The target is a DUF7455 domain-containing protein from Actinomycetaceae.

Target sequence: MNEVNEETVADTQTGLLVSDRCDLCGAQAFVEVVMNSGALLFCGHHARKFRDSYSKTAVKVNDYTHLLQA

Starting nanobody, numbered sequentially rather than by an antibody scheme: QVQLVESGGGLVQAGGSLRLSCAASGRTFSIVVMGWFRQAPGKERESVAAISWLGDMIHYADSVKGRFTISRDNSKNTVYLQMNSLKPEDTAVYYCAAVRLSEYVSDRDRFYWGQGTQVTVSS

Computed backbone of the complex, before any changes:
Amino acid sequence: MNEVNEETVADTQTGLLVSDRCDLCGAQAFVEVVMNSGALLFCGHHARKFRDSYSKTAVKVNDYTHLLQA
Amino acid sequence: QVQLVESGGGLVQAGGSLRLSCAASGRTFSIVVMGWFRQAPGKERESVAAISWLGDMIHYADSVKGRFTISRDNSKNTVYLQMNSLKPEDTAVYYCAAVRLSEYVSDRDRFYWGQGTQVTVSS
């Protein structure tokens, strides 16, 4: 493991990092919305709030909010 | 490369209004979110407001809802923050931020930042 205490949000090799930030508010990101042109990153709150908006254009949604305590 | 130029800060009495502007230049076609953060002395930087390119996703911090309005003029690559009913606790350096959609997100932070503009609200 790396000497720095850096963990992925998900237990995968390519998941979100603890340092990844919500594009709207800068809080830790737990949702990646993949589009043809790139990806949007959201915290749990903004991912829920804007689900209808981004679901129309998303190619894939990688949702790691199950890692949140509540 | 994106450059952000802020304007509109200053000193205002409580209850007053200010309007901040932030113009983006450079490789702006991939900007997907613009917004504002602020940092008061002795506090961590916090989000204030953000707006997506299409205007369909807008964020406000709870402390500013109903008093601040973010808007965007895509023809000028400019975001505005209208700040009404200002309170002394709104005193901070306000930073414009832009988020680029990038294929190489692993290399760099997605956020670009302006220099900041001071807003001071006296009682």

All structures and changes in binding described here come from computation, not from measurement.

## Design 1

Q: The starting nanobody is the first template, meaning the best design so far. Its Val33 rests on target Asp23 and Leu24, Phe111 on Asp23, and Met57 on Phe42, Phe50 and Ser53, while Asp56 grazes Phe50 and Ser53. What do V33N, D56S, M57A and F111L do?

A: Together they are predicted to be very harmful. No reliable binding pose emerges. Shortening Met57 and making position 33 polar may remove hydrophobic contact, though neither is tested alone.

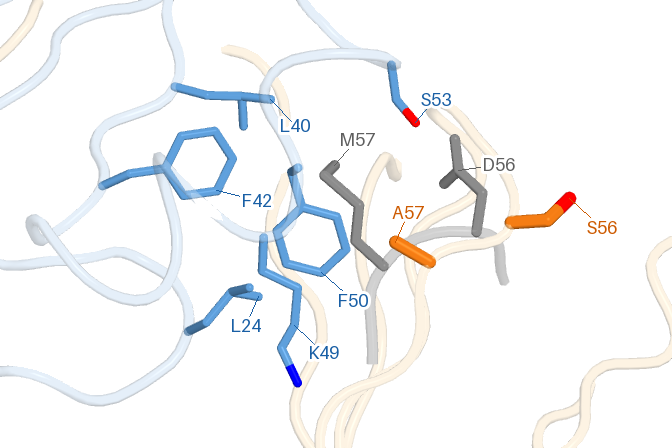
M57A and D56S near target Phe42, Phe50 and Ser53, with old side chains gray, new ones orange and target residues blue. Only one of the repeated predictions is pictured each time, with dashes for its possible hydrogen bonds; the discussion ignores those that don't recur across predictions.

## Design 2

Q: The binder's Val32 touches target Leu40, and Asp56 and Met57 face Phe50. Its Arg110 forms a salt bridge with target Asp23, hydrogen-bonds to the Ala39 backbone and touches Leu41. How do V32I, D56R, M57F and R110P fare?

A: The modelled interface deteriorates sharply, and the binder's placement becomes uncertain. Proline cannot supply arginine's charge or hydrogen bond, which is one plausible cause.

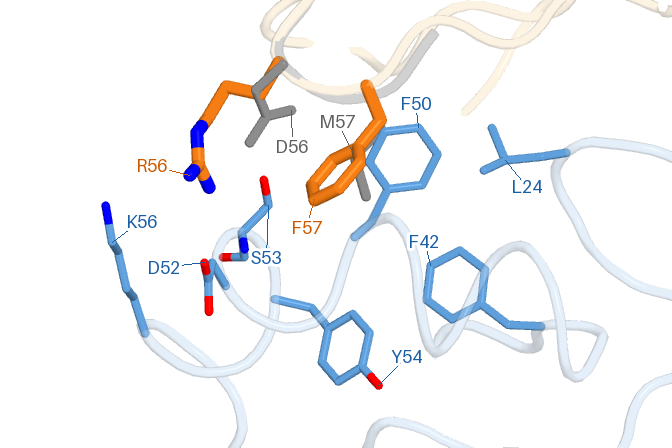
M57F and D56R, overlaid on the template's pose, near target Phe42, Phe50 and Ser53.

## Design 3

Q: In the binder's CDR3 loop, Val99 and Arg110 meet target Asp23, while Leu101 lies against Met35 and Ser37 to Ala39. What follows from V99H, L101N and R110W?

A: The set is predicted to be very harmful, leaving no dependable pose. Losing both the salt bridge and leucine's nonpolar packing could explain this.

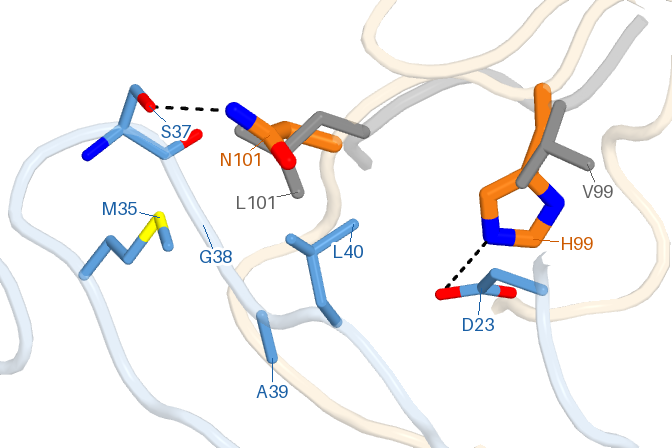
L101N and V99H beside target Asp23, Met35 and Ser37 to Leu40.

## Design 4

Q: In CDR1, the binder's Val32 touches target Leu40, and Val33 touches Asp23 and Leu24. Its Glu103 and Asp109 have no steady partners. What about V32Y, V33I, E103F and D109N?

A: The modelled interface improves, and this becomes the template. Tyr32 reaches target Met35 as well as Leu40, Ile33 keeps valine's partners, and Phe103 settles on Asn36, Ser37 and Gly38. Asn109 stays free, and Leu101 loses target Ala39. Broader packing probably contributes, as may removing negative charge near an acidic target.

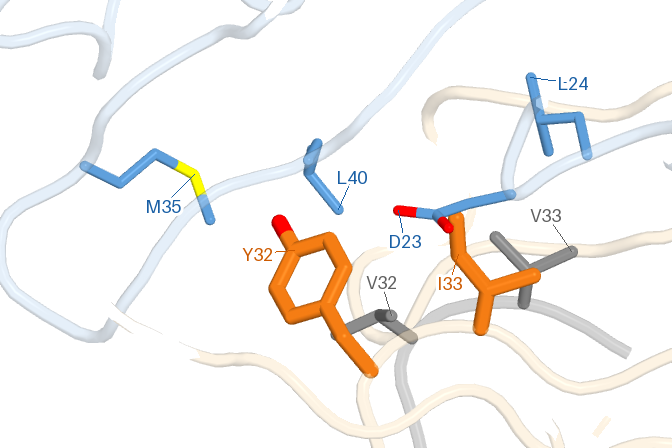
V33I and V32Y with target Asp23, Leu24, Met35 and Leu40.

## Design 5

Q: The binder's Ile33 touches target Asp23 and Leu24, and Leu101 touches Met35, Ser37 and Leu40. Its Ser102 shares a backbone hydrogen bond with target Ala39, and Arg110 pairs with Asp23. How do I33F, L101V, S102K and R110L turn out?

A: They are predicted to be highly harmful. With no trustworthy pose, the cause is unclear, but leucine cannot make the salt bridge and phenylalanine may crowd position 33.

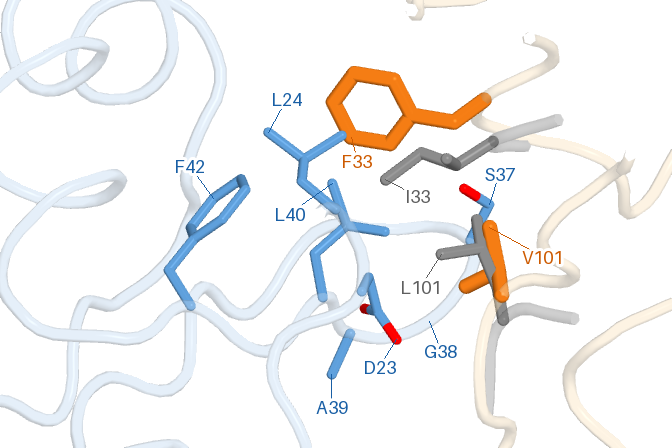
L101V and I33F near target Asp23, Leu24 and Ser37 to Leu40.

## Design 6

Q: The binder's Phe103 covers target Asn36 to Gly38, Val105 touches Leu16, and Arg110 pairs with Asp23. Its Tyr104 has no steady contact. What is the effect of F103Y, Y104Q, V105F and R110M?

A: The modelled interface deteriorates badly, with no settled pose. Methionine has much of arginine's length but no charge, again suggesting that the salt bridge matters, although the other substitutions may contribute.

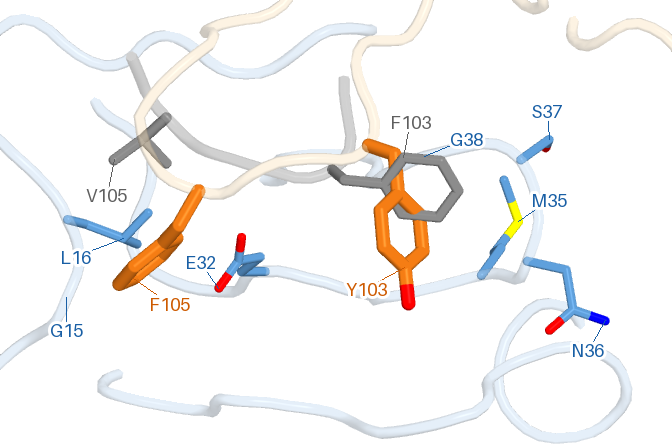
F103Y and V105F near target Leu16 and Asn36 to Gly38.

## Design 7

Q: The binder's Ser102 bonds backbone to backbone with target Ala39, Phe111 rests on Asp23, and Ser106 has no steady partner. What happens with S102T, S106R and F111R?

A: The combination is predicted to be helpful and is carried forward. Arg106 lies on target Leu17 and forms a salt bridge with Asp20. Arg111 pairs with target Asp23 and hydrogen-bonds to the Arg21 backbone. Thr102 keeps the backbone bond, while Arg110 loses target Leu41. Positive charge facing these aspartates is the likeliest benefit.

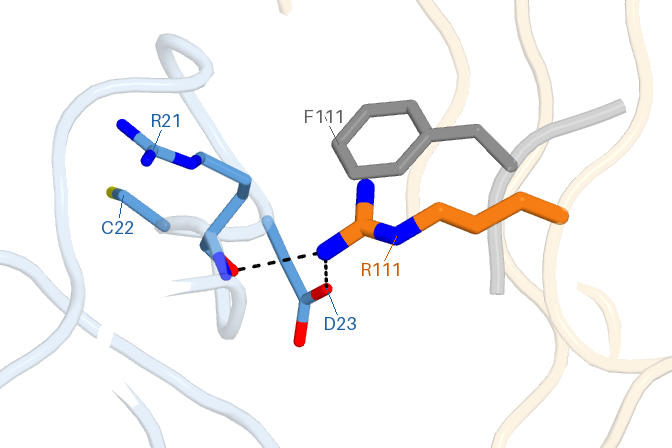
F111R beside target Arg21, Cys22 and Asp23.

## Design 8

Q: The binder's Tyr32 lies on target Met35 and Leu40, while Ile58 in CDR2 only brushes Lys49 and Phe50. Where do Y32S and I58M lead?

A: The modelled interface deteriorates greatly. Ser32 scarcely reaches target Leu40, Met58 remains peripheral, and Asp56 loses a backbone hydrogen bond to target Ser53. Serine is probably too small and polar to cover this hydrophobic patch.

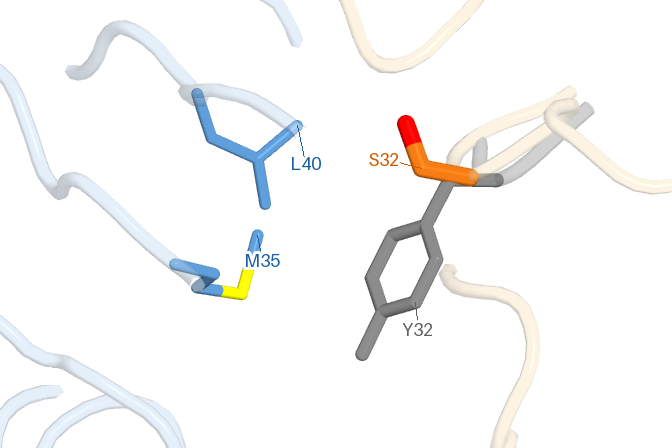
Y32S beside target Met35 and Leu40.

## Design 9

Q: The binder's Asp56 has a backbone hydrogen bond to target Ser53, Leu101 covers Met35 and Ser37 to Leu40, and Arg106 engages Leu17 and Asp20. What comes of D56Q, L101Q and R106M?

A: The trio is predicted to be very harmful. Gln56 merely grazes target Phe50, and Met106 has no steady contact, though the binder's Arg108 takes over Leu17 and Asp20. Gln101 hydrogen-bonds to target Ser37 but gives up Met35 and Ala39, and Tyr32 also loses Met35. The new polar contacts apparently cannot make up for the lost packing.

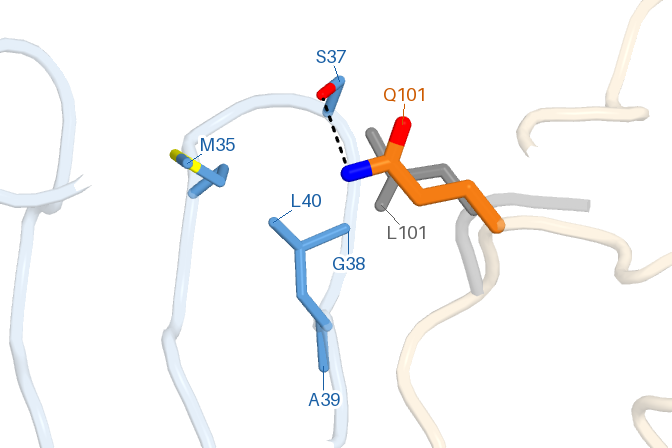
L101Q against target Met35 and Ser37 to Leu40.

## Design 10

Q: The binder's Phe29 has no steady contact, and Thr102 bonds to target Ala39 through its backbone. How does the template respond to F29E and T102I?

A: The modelled interface improves, so both substitutions enter the template. Glu29 has no steady partner either, and Ile102 keeps the backbone bond. Tyr32 loses target Met35, and Arg111 its bond to target Arg21. These contacts do not explain the gain.

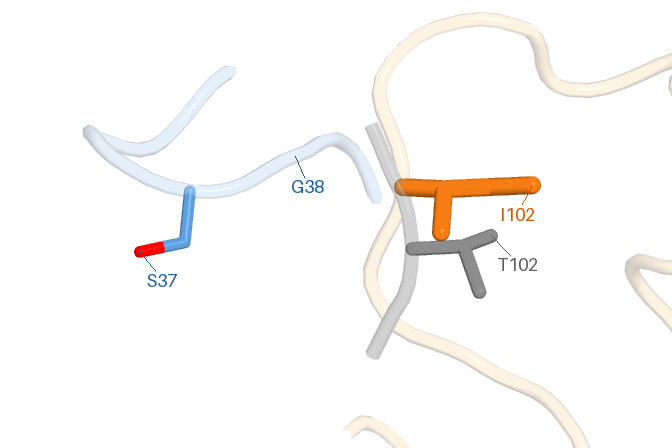
T102I near target Ser37 and Gly38.

## Design 11

Q: The binder's Met57 touches target Phe42 and Phe50, Leu101 covers Met35 and Ser37 to Leu40, and Val105 touches Ala39 and Leu41. Its Tyr104 has no steady partner. What do M57V, L101I, Y104Q and V105M bring?

A: They are predicted to be severely harmful, and no convincing pose remains. Positions 57, 101 and 105 all stay hydrophobic, so length and branching may matter too.

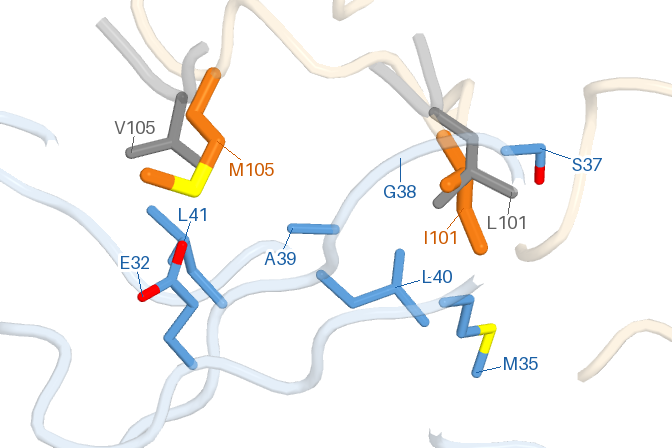
L101I and V105M near target Met35 and Ser37 to Leu41.

## Design 12

Q: The binder's Ile33 sits against target Asp23, Leu24 and Leu40, while Arg110 engages Asp23 and the Ala39 backbone. What results from I33W and R110K?

A: A large deterioration of the modelled interface follows. Lys110 preserves arginine's interactions, while Trp33 touches target Leu24 and Phe42. The binder's Ser47 and Ala50 lose target Cys25 and Leu24, respectively. The bulky ring may push these surfaces apart, though lysine could share the blame.

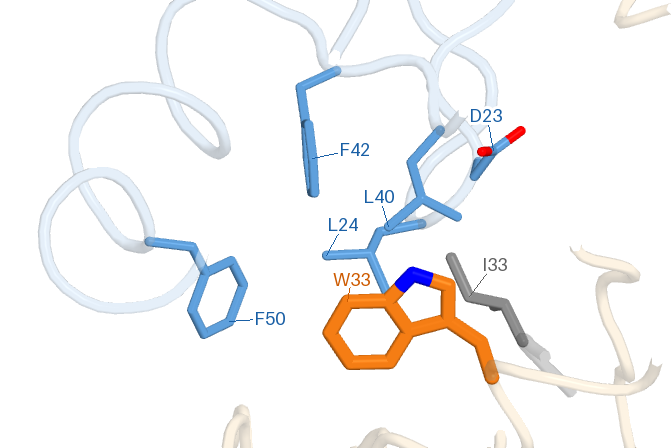
I33W among target Asp23, Leu24, Leu40 and Phe42.

## Design 13

Q: The binder's Ala50 touches target Leu24, Asp56 skims Phe50 and Ser53, and Ile102 bonds to the Ala39 backbone. How do A50T, D56Q and I102S perform?

A: Jointly they are predicted to be very harmful. Yet Thr50 adds a hydrogen bond to the backbone of target Leu24, Gln56 gains a backbone bond to Ser53, and Ser102 keeps its bond to Ala39. Tyr32 regains target Met35, while Leu101 loses Ala39. The contacts offer no clear explanation.

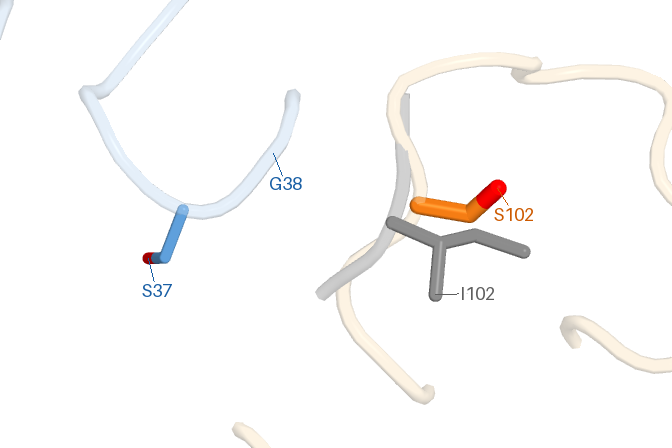
I102S near target Ser37 and Gly38.

## Design 14

Q: The binder's Ile33 and Ala50 both touch target Leu24, and Ile33 also meets Asp23 and Leu40. What happens with I33V and A50I?

A: The modelled interface deteriorates. Ile50 still touches target Leu24, but Val33 hardly reaches its partners. Since valine packed against the target in the starting design, the larger residue at 50 may be holding it away.

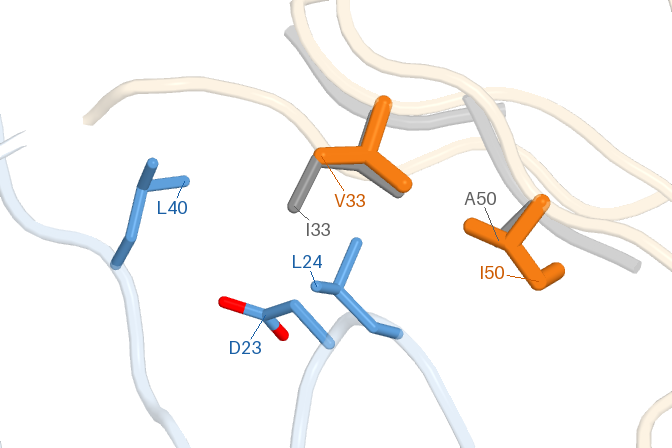
I33V and A50I around target Asp23, Leu24 and Leu40.

## Design 15

Q: The binder's Arg106 engages target Gly15, Leu17 and Asp20, and Arg111 pairs with Asp23. Its Ile58 brushes target Lys49 and Phe50, while Tyr104 has no steady contact. What about I58L, Y104W, R106Q and R111K?

A: This set is predicted to be strongly harmful. Trp104 touches target Gly15 and hydrogen-bonds to Glu32, and Leu58 stays peripheral. However, Gln106 has no steady partner, and Lys111 only grazes target Arg21 and Cys22. The lost salt bridges probably outweigh what tryptophan adds.

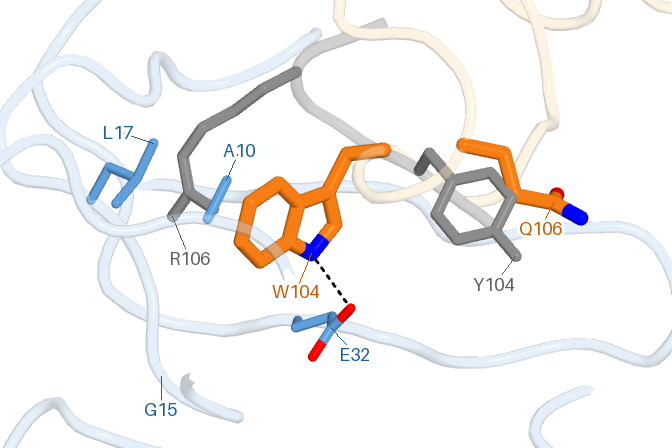
R106Q and Y104W near target Gly15, Leu17 and Glu32, with the old binder overlaid on the new pose.

## Design 16

Q: The binder's Tyr32 rests on target Leu40, Arg106 pairs with Asp20, and Arg110 with Asp23. What do Y32M, R106N and R110W do?

A: The modelled interface deteriorates steeply, and no pose is reliable. Removing positive charge opposite both aspartates is a likely reason.

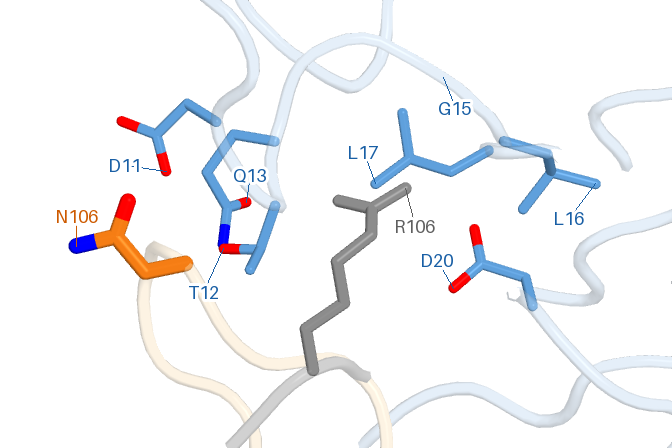
R106N, overlaid on the template's pose, near target Gly15, Leu17 and Asp20.

## What the target wants

Design 10 is the best overall, with a confidently modelled interface and predicted binding far better than at the start. It carries F29E, V32Y, V33I, S102I, E103F, S106R, D109N and F111R.

Final sequence: QVQLVESGGGLVQAGGSLRLSCAASGRTESIYIMGWFRQAPGKERESVAAISWLGDMIHYADSVKGRFTISRDNSKNTVYLQMNSLKPEDTAVYYCAAVRLIFYVRDRNRRYWGQGTQVTVSS

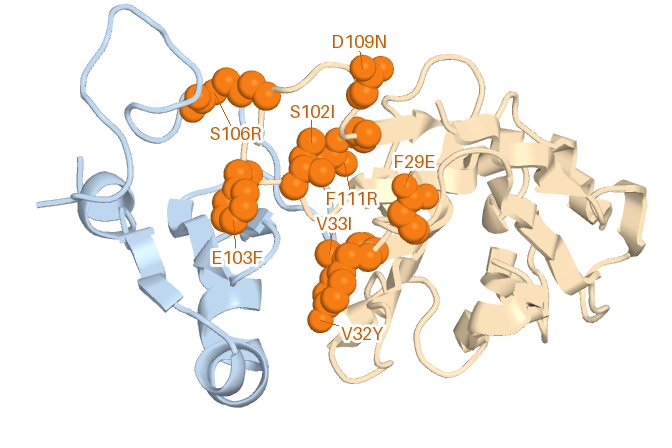
The final complex, with the target pale blue, the binder pale orange and side chains that differ from the start as orange spheres.

The predictions favor arginine at binder positions 106, 110 and 111, facing target Asp20 and Asp23. They also favor nonpolar cover for the target's Met35 to Leu41 stretch, supplied by Tyr32, Leu101, Phe103 and Val105, with position 102 bonding backbone to backbone with target Ala39.

Around target Leu24, the preferred pairing is a medium aliphatic Ile33 with a small Ala50. The binder's Met57 covers target Phe42 and Phe50. Present throughout, its His59 hydrogen-bonds to target His46, Val99 touches Asp23, and framework residues Phe37 and Ser47 meet Cys25.

Since substitutions always came in groups, advice on any one position is an inference. The predictions argue against replacing the three arginines, even with lysine, and against changing Leu101 or Met57. They also disfavor a small polar residue at 32, an aromatic ring at 33, extra bulk at 50, and trading hydrophobic packing for a new hydrogen bond.